Client: How does a binder grip a small protein whose surface mixes greasy side chains with acids and bases? The target is acyl carrier protein from Nitrosomonas marina, and the binder is a nanobody, numbered sequentially along its chain.

Target: MSANKVVKGILSEKLGVDRRSIRMESRIGDDLGADSLKYLEIIIALESGLDIRIEDADAEKVVTVRDLLDVVRNEVDLKRQAKAA

Starting nanobody: QVQLQESGGGLVQAGESLRLSCAASGGTSSIDEMGWFRQAPGKEREFVASINRDGRPQYAMDFVKGRFTISRDNSKNTLYLQMNSLKPEDTAVYYCAAVDKGSGYYYPFFKFYWGQGTQVTVSS

Structure prediction before any mutation:
Amino acid sequence: MSANKVVKGILSEKLGVDRRSIRMESRIGDDLGADSLKYLEIIIALESGLDIRIEDADAEKVVTVRDLLDVVRNEVDLKRQAKAA
Amino acid sequence: QVQLQESGGGLVQAGESLRLSCAASGGTSSIDEMGWFRQAPGKEREFVASINRDGRPQYAMDFVKGRFTISRDNSKNTLYLQMNSLKPEDTAVYYCAAVDKGSGYYYPFFKFYWGQGTQVTVSS
Repeated sequence: MSANKVVKGILSEKLGVDRRSIRMESRIGDDLGADSLKYLEIIIALESGLDIRIEDADAEKVVTVRDLLDVVRNEVDLKRQAKAA
Repeated sequence: QVQLQESGGGLVQAGESLRLSCAASGGTSSIDEMGWFRQAPGKEREFVASINRDGRPQYAMDFVKGRFTISRDNSKNTLYLQMNSLKPEDTAVYYCAAVDKGSGYYYPFFKFYWGQGTQVTVSS
């Protein structure tokens, strides 16, 4: 399952929004309605669902769905590289 | 800079109660939400409950089932978690968390703070 599908799935589930309305430029707070600790819950769900670690400093920089995907993809890629070594 | 200090953890028997406290200090005027997370041995950190500045709570439904009550005393900058009817599966380190939104935007004013954690152990 691609990182894109997992991210949109968790956003849809946790925020109660239609997956089809989620755009790369959607702002997780302003457009999708995440409050502060709901966003932190989303981060923890992503870590569990993809078996990755997202540093607090990286999570705090996220504004859009694209930002979140970039963080997640980077961590997934790093995990794959570590296993292949 | 916000500092969070948890207290109230300990060892209790199944069926007993504990009340956790989290005192917030430092630049607390911009804190938007506060909450509790927990991490049991060998498990992922999981959401327990949160409460916003207006006193509106949210709970994780699966394991709290009306046993836990979150509250917040804004005059003391203190967050509480009343835990009743404790079960061995509630054994975990409980972490206080706070979100500082500054001017109300996620970035660059969106900052997470964590306490050191307090151990809760529930024996059968």

Consultant: It has to cover nonpolar surface without stranding charges or crowding like ones together. Every structure and outcome here is a prediction, with no measured affinity behind it. The starting nanobody has no reliable pose, and each round is compared with the parent, the best design so far.

Client: Does Y105F, in CDR3, hurt predicted binding?

Consultant: No, it is essentially unchanged. Removing the hydroxyl leaves the pose unresolved, so the parent stays.

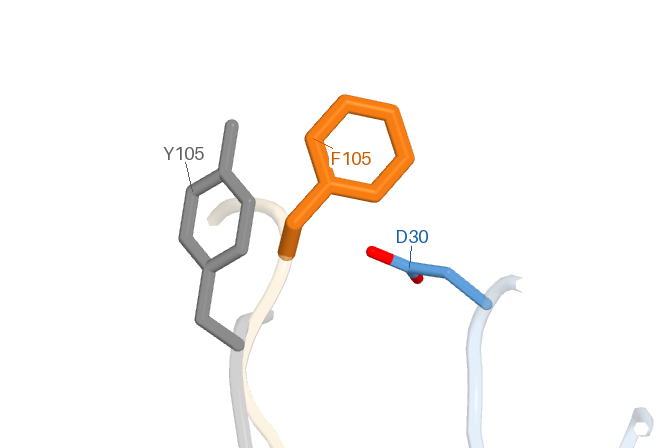
Y105F near target Asp30, with the old side chain gray, the new one orange and target residues blue, as in all close-ups. Dashes in these pictures mark polar contacts in a single prediction; the description keeps to bonds found in a majority of the models.

Client: Is E33R/Y105H/Y106N tolerated without loss of affinity?

Consultant: Yes, predicted affinity is about the same. Reversing a CDR1 charge and replacing two CDR3 tyrosines still gives no dependable pose, and we drop them.

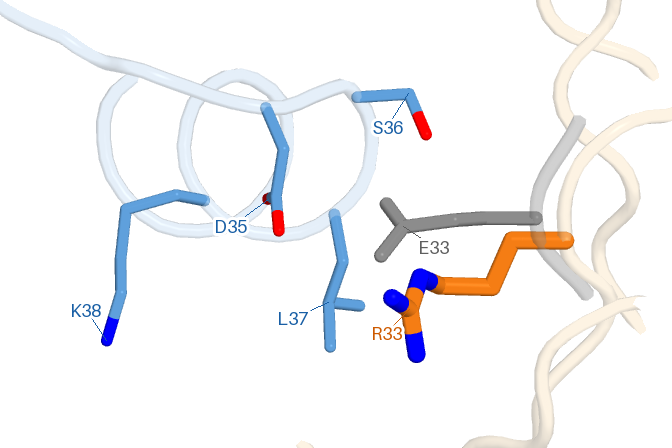
E33R with target Asp35, Ser36, Leu37 and Lys38.

Client: Does Y105Q/F112W leave binding unchanged?

Consultant: Yes, as modelled. With an amide and a larger ring in CDR3, the pose remains too uncertain to interpret. The parent stands.

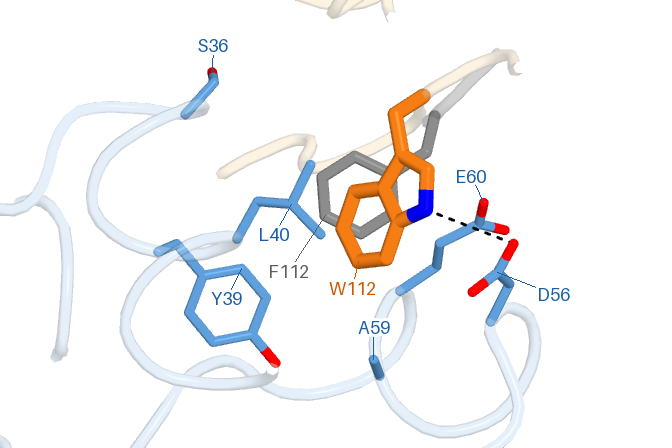
F112W with target Tyr39, Leu40, Asp56 and Glu60.

Client: Your verdict on N52R/Q58D/F110G: tighter, looser or the same?

Consultant: Far tighter by prediction, and it becomes the parent. A credible pose emerges. In CDR2, Arg52 forms a salt bridge with target Asp35 and Asp58 grazes target Lys38; in CDR3, Gly110 just reaches target Glu60. Complementary charges may orient the binder while the lost ring makes room, but no single mutation can take the credit.

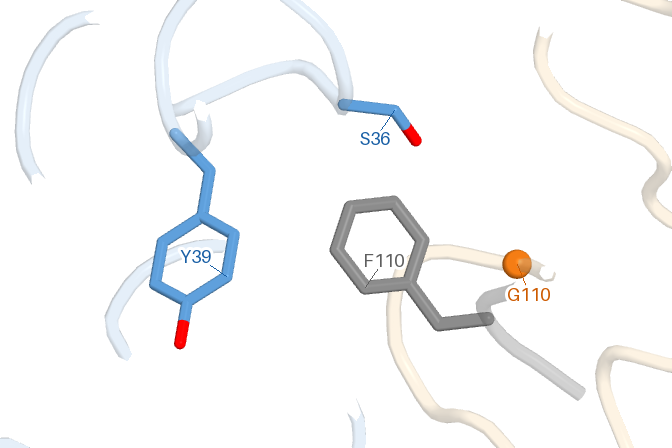
F110G with target Ser36 and Tyr39.

Client: Which way does affinity move with E33M/F109V?

Consultant: Downward, in the prediction, so we discard it. Met33 removes an acid beside target Asp35, but also Glu33's hydrogen bonding to the target backbone at Ser36 and Leu37. In CDR3, Phe109 lies against target Ile28, Gly29, Ala34, Ser36 and Tyr39, whereas valine reaches only Tyr39 and Glu60. Binder Lys111 also loses its salt bridge to Glu60. The missing ring is a plausible cause, though not isolated here.

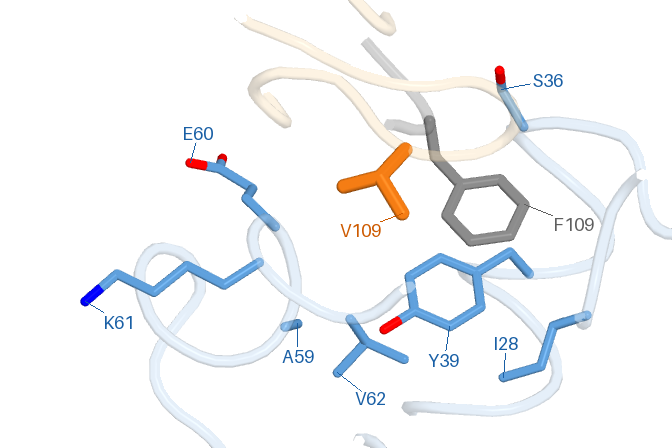
F109V with target Ile28, Ser36, Tyr39 and Glu60.

Client: Is the V99I variant predicted to bind more strongly?

Consultant: No, it appears comparable, and is not kept. Val99 in CDR3 touches target Ser36 and Leu37. Isoleucine retains only Ser36, while binder Phe112 picks up target Asp56, apparently an even trade.

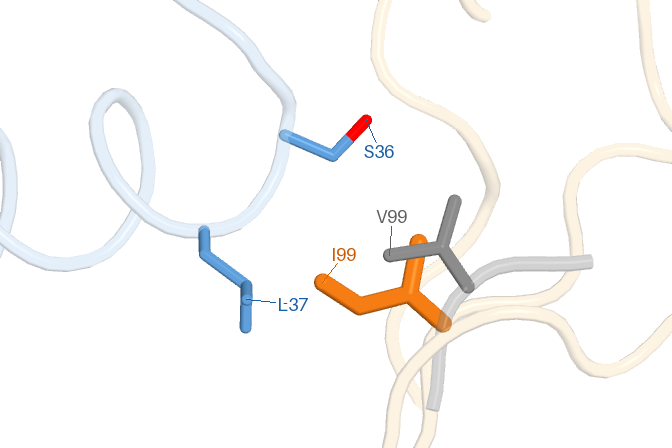
V99I with target Ser36 and Leu37.

Client: Does S50G hurt binding?

Consultant: No, it is predicted to help, and joins the parent. Ser50 in CDR2 rests against target Leu37, which glycine hardly meets. Binder Val99 also loses Leu37, and Glu33 its hydrogen bond to that residue's backbone. Lost contacts don't explain a gain; perhaps the leucine sits more comfortably with extra room.

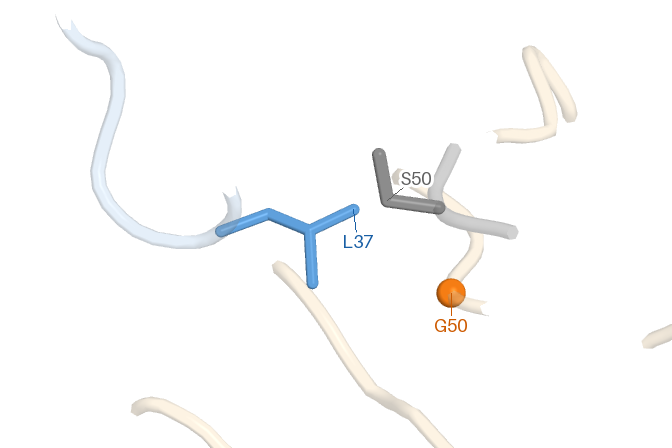
S50G with target Leu37.

Client: Is F109R tolerated?

Consultant: No, predicted affinity falls steeply, and we reject it. The phenyl ring covers the target patch from Ile28 to Tyr39, and its backbone hydrogen-bonds to target Ser36. Arginine gives all that up and lies against target Glu60. The pose shifts, and framework Arg45 loses its salt bridge to target Glu47. A flexible, charged chain seems a poor substitute for a flat nonpolar face.

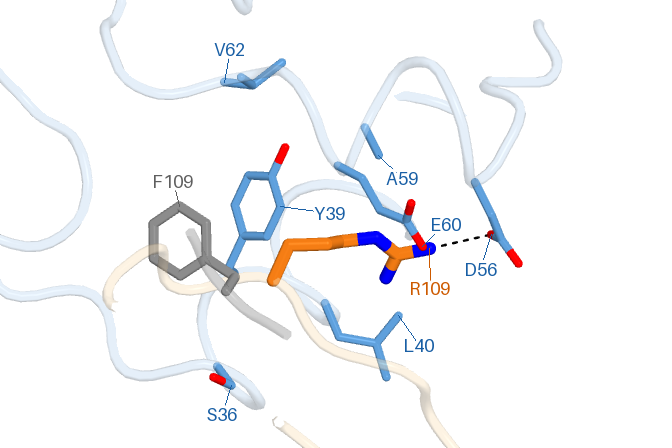
F109R with target Ser36, Tyr39 and Glu60.

Client: Does R52K/F109V/F112V leave binding unchanged?

Consultant: No, modelled binding drops a long way, so the parent stays. Lys52 preserves the salt bridge to target Asp35, but Val109 holds only target Tyr39. Phe112 packs against target Tyr39, Leu40, Asp56 and Glu60, with a backbone hydrogen bond to Glu60; valine merely brushes Leu40. The lost rings are the likelier culprits.

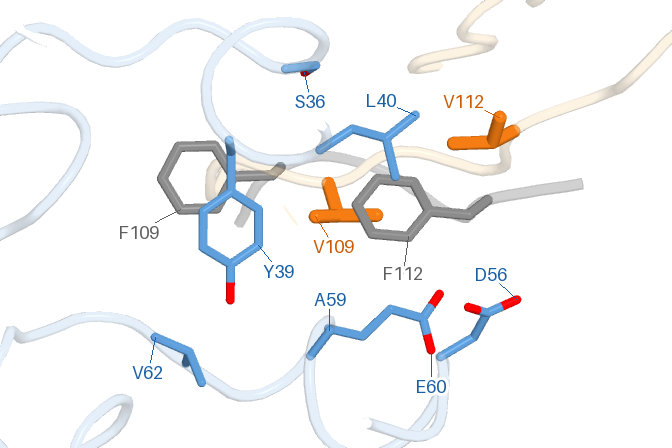
F109V and F112V with target Ser36, Tyr39, Leu40 and Glu60.

Client: And F109V alone: tighter, looser or the same?

Consultant: Much looser in the model, and discarded. Valine touches target Tyr39 and Glu60 but abandons the rest of the ring's patch. The pose moves, breaking the salt bridges from binder Arg45 to target Glu47 and from binder Asp58 to target Lys38, which the parent now has. Being nonpolar is evidently not enough; the ring's breadth seems to matter.

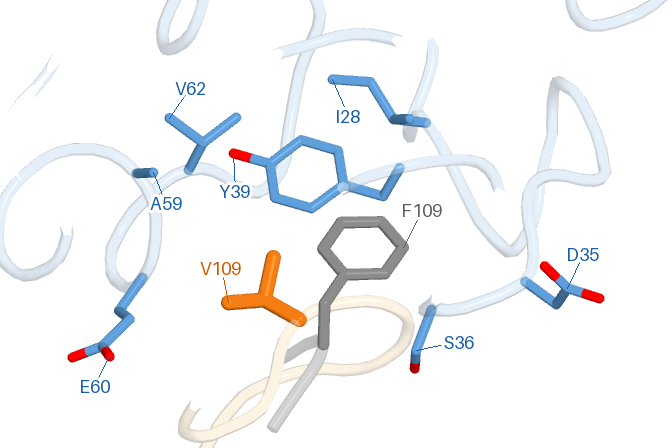
F109V with target Ile28, Asp35, Ser36 and Tyr39.

Client: Where does affinity go with G50Y/D58N?

Consultant: Downward, as computed, so neither is kept. Tyr50 restores packing against target Leu37. Asn58 avoids the aspartate's like-charge encounter with target Glu41, but forfeits the salt bridge to target Lys38. Either added bulk or lost charge could be responsible.

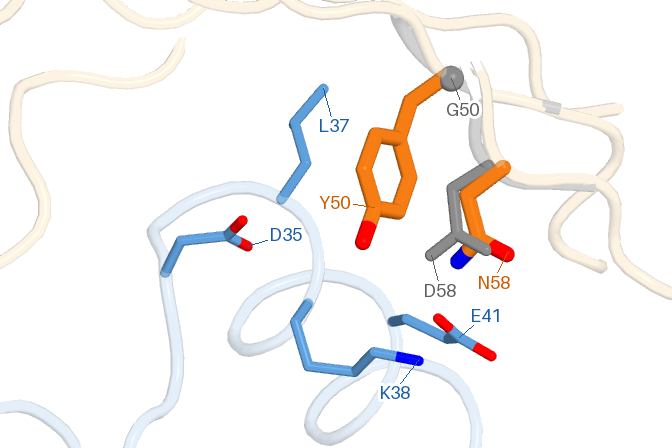
G50Y and D58N with target Leu37, Lys38 and Glu41.

Client: Is G50N/P108E predicted to bind more strongly?

Consultant: No, it appears far weaker, and is dropped. Asn50 fills the space by target Leu37 again. Pro108 in CDR3 leans on target Lys61 and Val63; glutamate keeps Val63 but brings negative charge near target Asp30. Repulsion, a looser loop and crowding at Leu37 may all contribute.

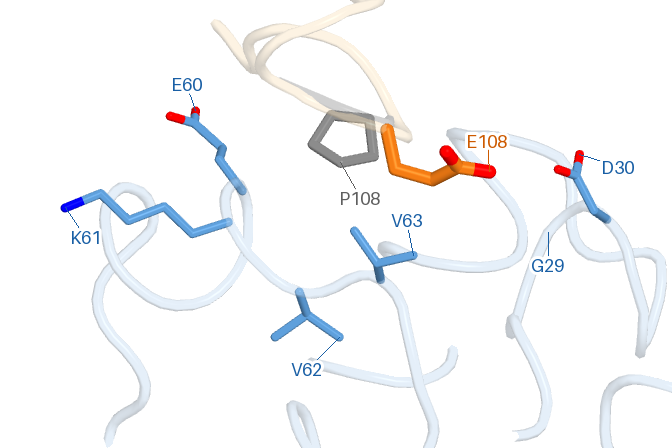
P108E with target Asp30, Lys61 and Val63.

Client: Does F112L hurt binding?

Consultant: Yes, the predicted loss is large, and the parent stands. Leucine keeps target Leu40 and the backbone hydrogen bond to target Glu60, but no longer packs against Tyr39, Asp56 or Glu60 there. That points to the ring's reach as what counts.

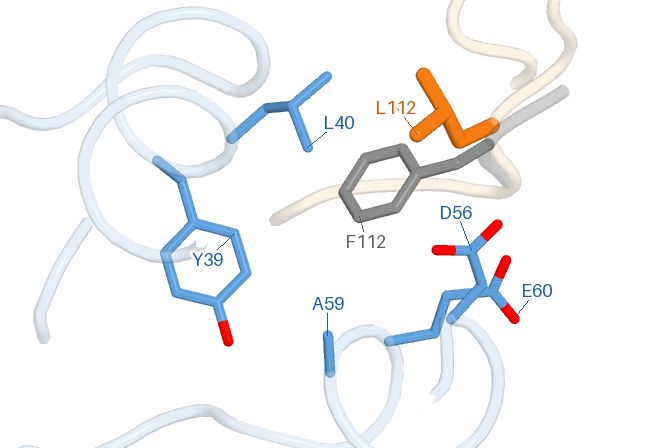
F112L with target Tyr39, Leu40, Asp56 and Glu60.

Client: Is V99I/Y107G tolerated without loss of affinity?

Consultant: Yes, and predicted affinity even improves, making this the parent. Ile99 adds target Leu40 to the valine's contact with target Ser36. Gly107 in CDR3 surrenders most of the tyrosine's contact with target Glu60, and binder Lys111 packs there instead. V99I alone made little difference in an earlier parent, so the gain may come from the glycine or from the combination.

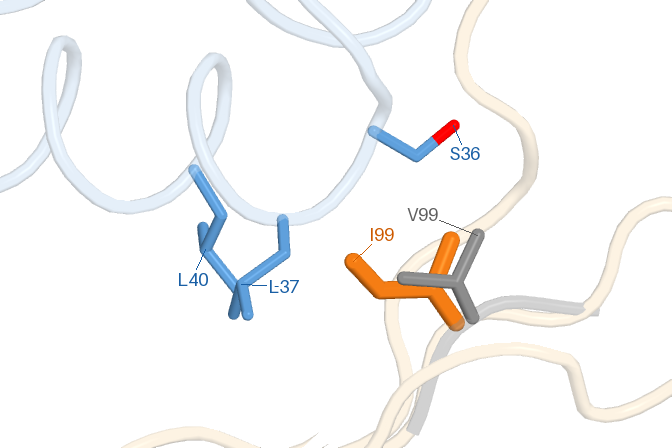
V99I with target Ser36, Leu37 and Leu40.

Client: Does E33A leave binding unchanged?

Consultant: No, predicted binding goes up, and we keep it. Alanine still touches target Leu37 without holding an acid near target Asp35. Binder Asp32 gains a hydrogen bond to target Ser36 as Phe109's backbone loses its own, and binder Arg52 comes near the like charge of target Lys38. Relief of repulsion at Asp35 plausibly outweighs those costs.

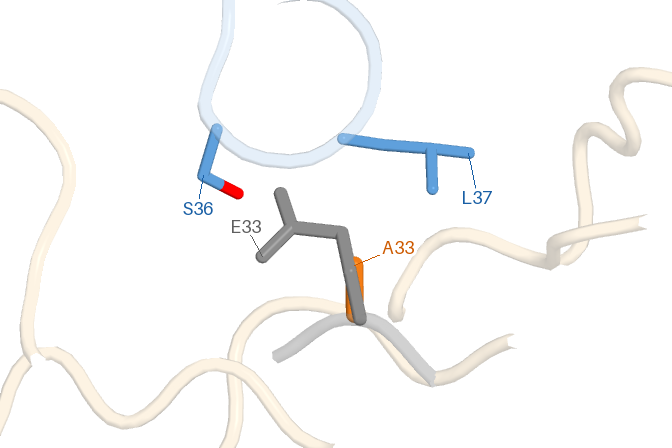
E33A with target Ser36 and Leu37.

Client: Your verdict on Y105R?

Consultant: About the same predicted binding, so the parent stays. Neither side chain has a lasting contact with the target, which may explain the indifference, although binder Ala33 slips off target Leu37.

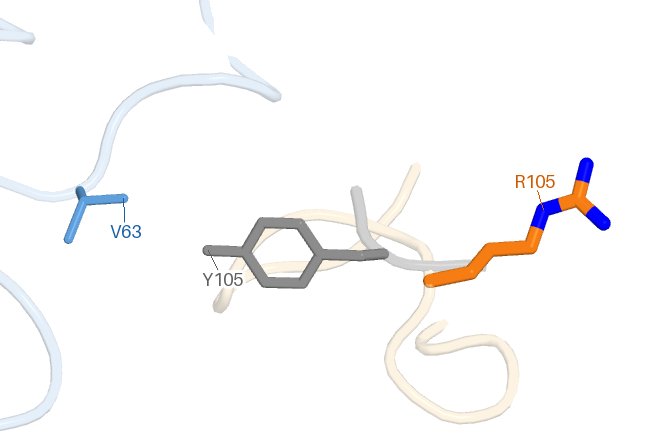
Y105R with target Val63.

Client: Which way does affinity move with Y106N?

Consultant: Nowhere much, by prediction, and it is not adopted. Tyr106 has no persistent contact, and asparagine only skims target Glu60 and Lys61, suggesting a peripheral position.

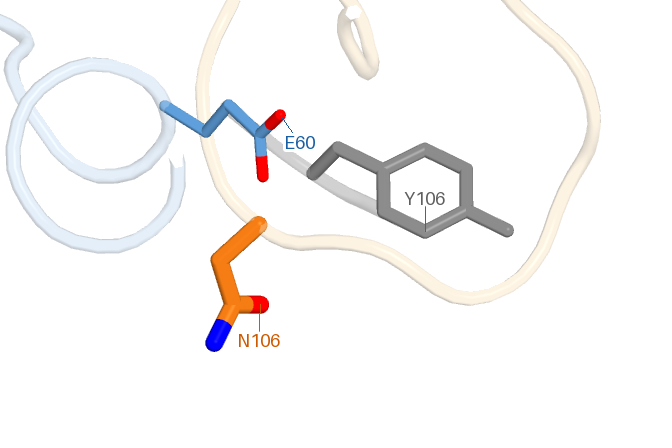
Y106N with target Glu60.

Client: Which design is best overall?

Consultant: The one carrying E33A/S50G/N52R/Q58D/V99I/Y107G/F110G. It has a confidently modelled interface and is predicted to bind far better than the start.

Final nanobody: QVQLQESGGGLVQAGESLRLSCAASGGTSSIDAMGWFRQAPGKEREFVAGIRRDGRPDYAMDFVKGRFTISRDNSKNTLYLQMNSLKPEDTAVYYCAAIDKGSGYYGPFGKFYWGQGTQVTVSS

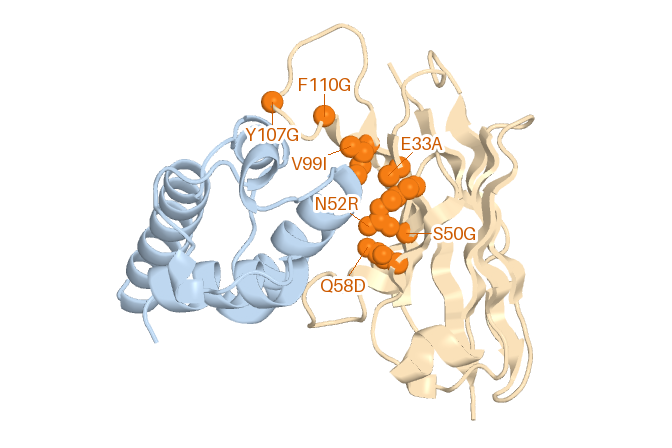
The final complex, with the target pale blue, the binder pale orange and side chains that differ from the start as orange spheres.

Client: What does this target want from a binder?

Consultant: The predictions most clearly favor two aromatic rings in CDR3: Phe109 over target Ile28, Gly29 and the stretch around Ser36 and Tyr39, and Phe112 against target Tyr39, Leu40, Asp56 and Glu60. Binder Ile99, Phe37 and Trp114 add nonpolar cover on target Leu40, and binder Pro108 rests on target Val63.

Around that core, the models pair opposite charges: binder Arg52, Asp58, Arg45 and Lys111 with target Asp35, Lys38, Glu47 and Glu60, respectively, though none is tested alone. They favor small residues at binder positions 33 and 50, beside target Leu37. Glycines at 107 and 110 appear in improved designs, but only alongside other mutations, while 105 and 106 seem permissive.

On these predictions, avoid shrinking either ring, putting a charge at 109 or placing an acid next to target Asp35, and be wary of bulk at 50 or an acid near target Asp30.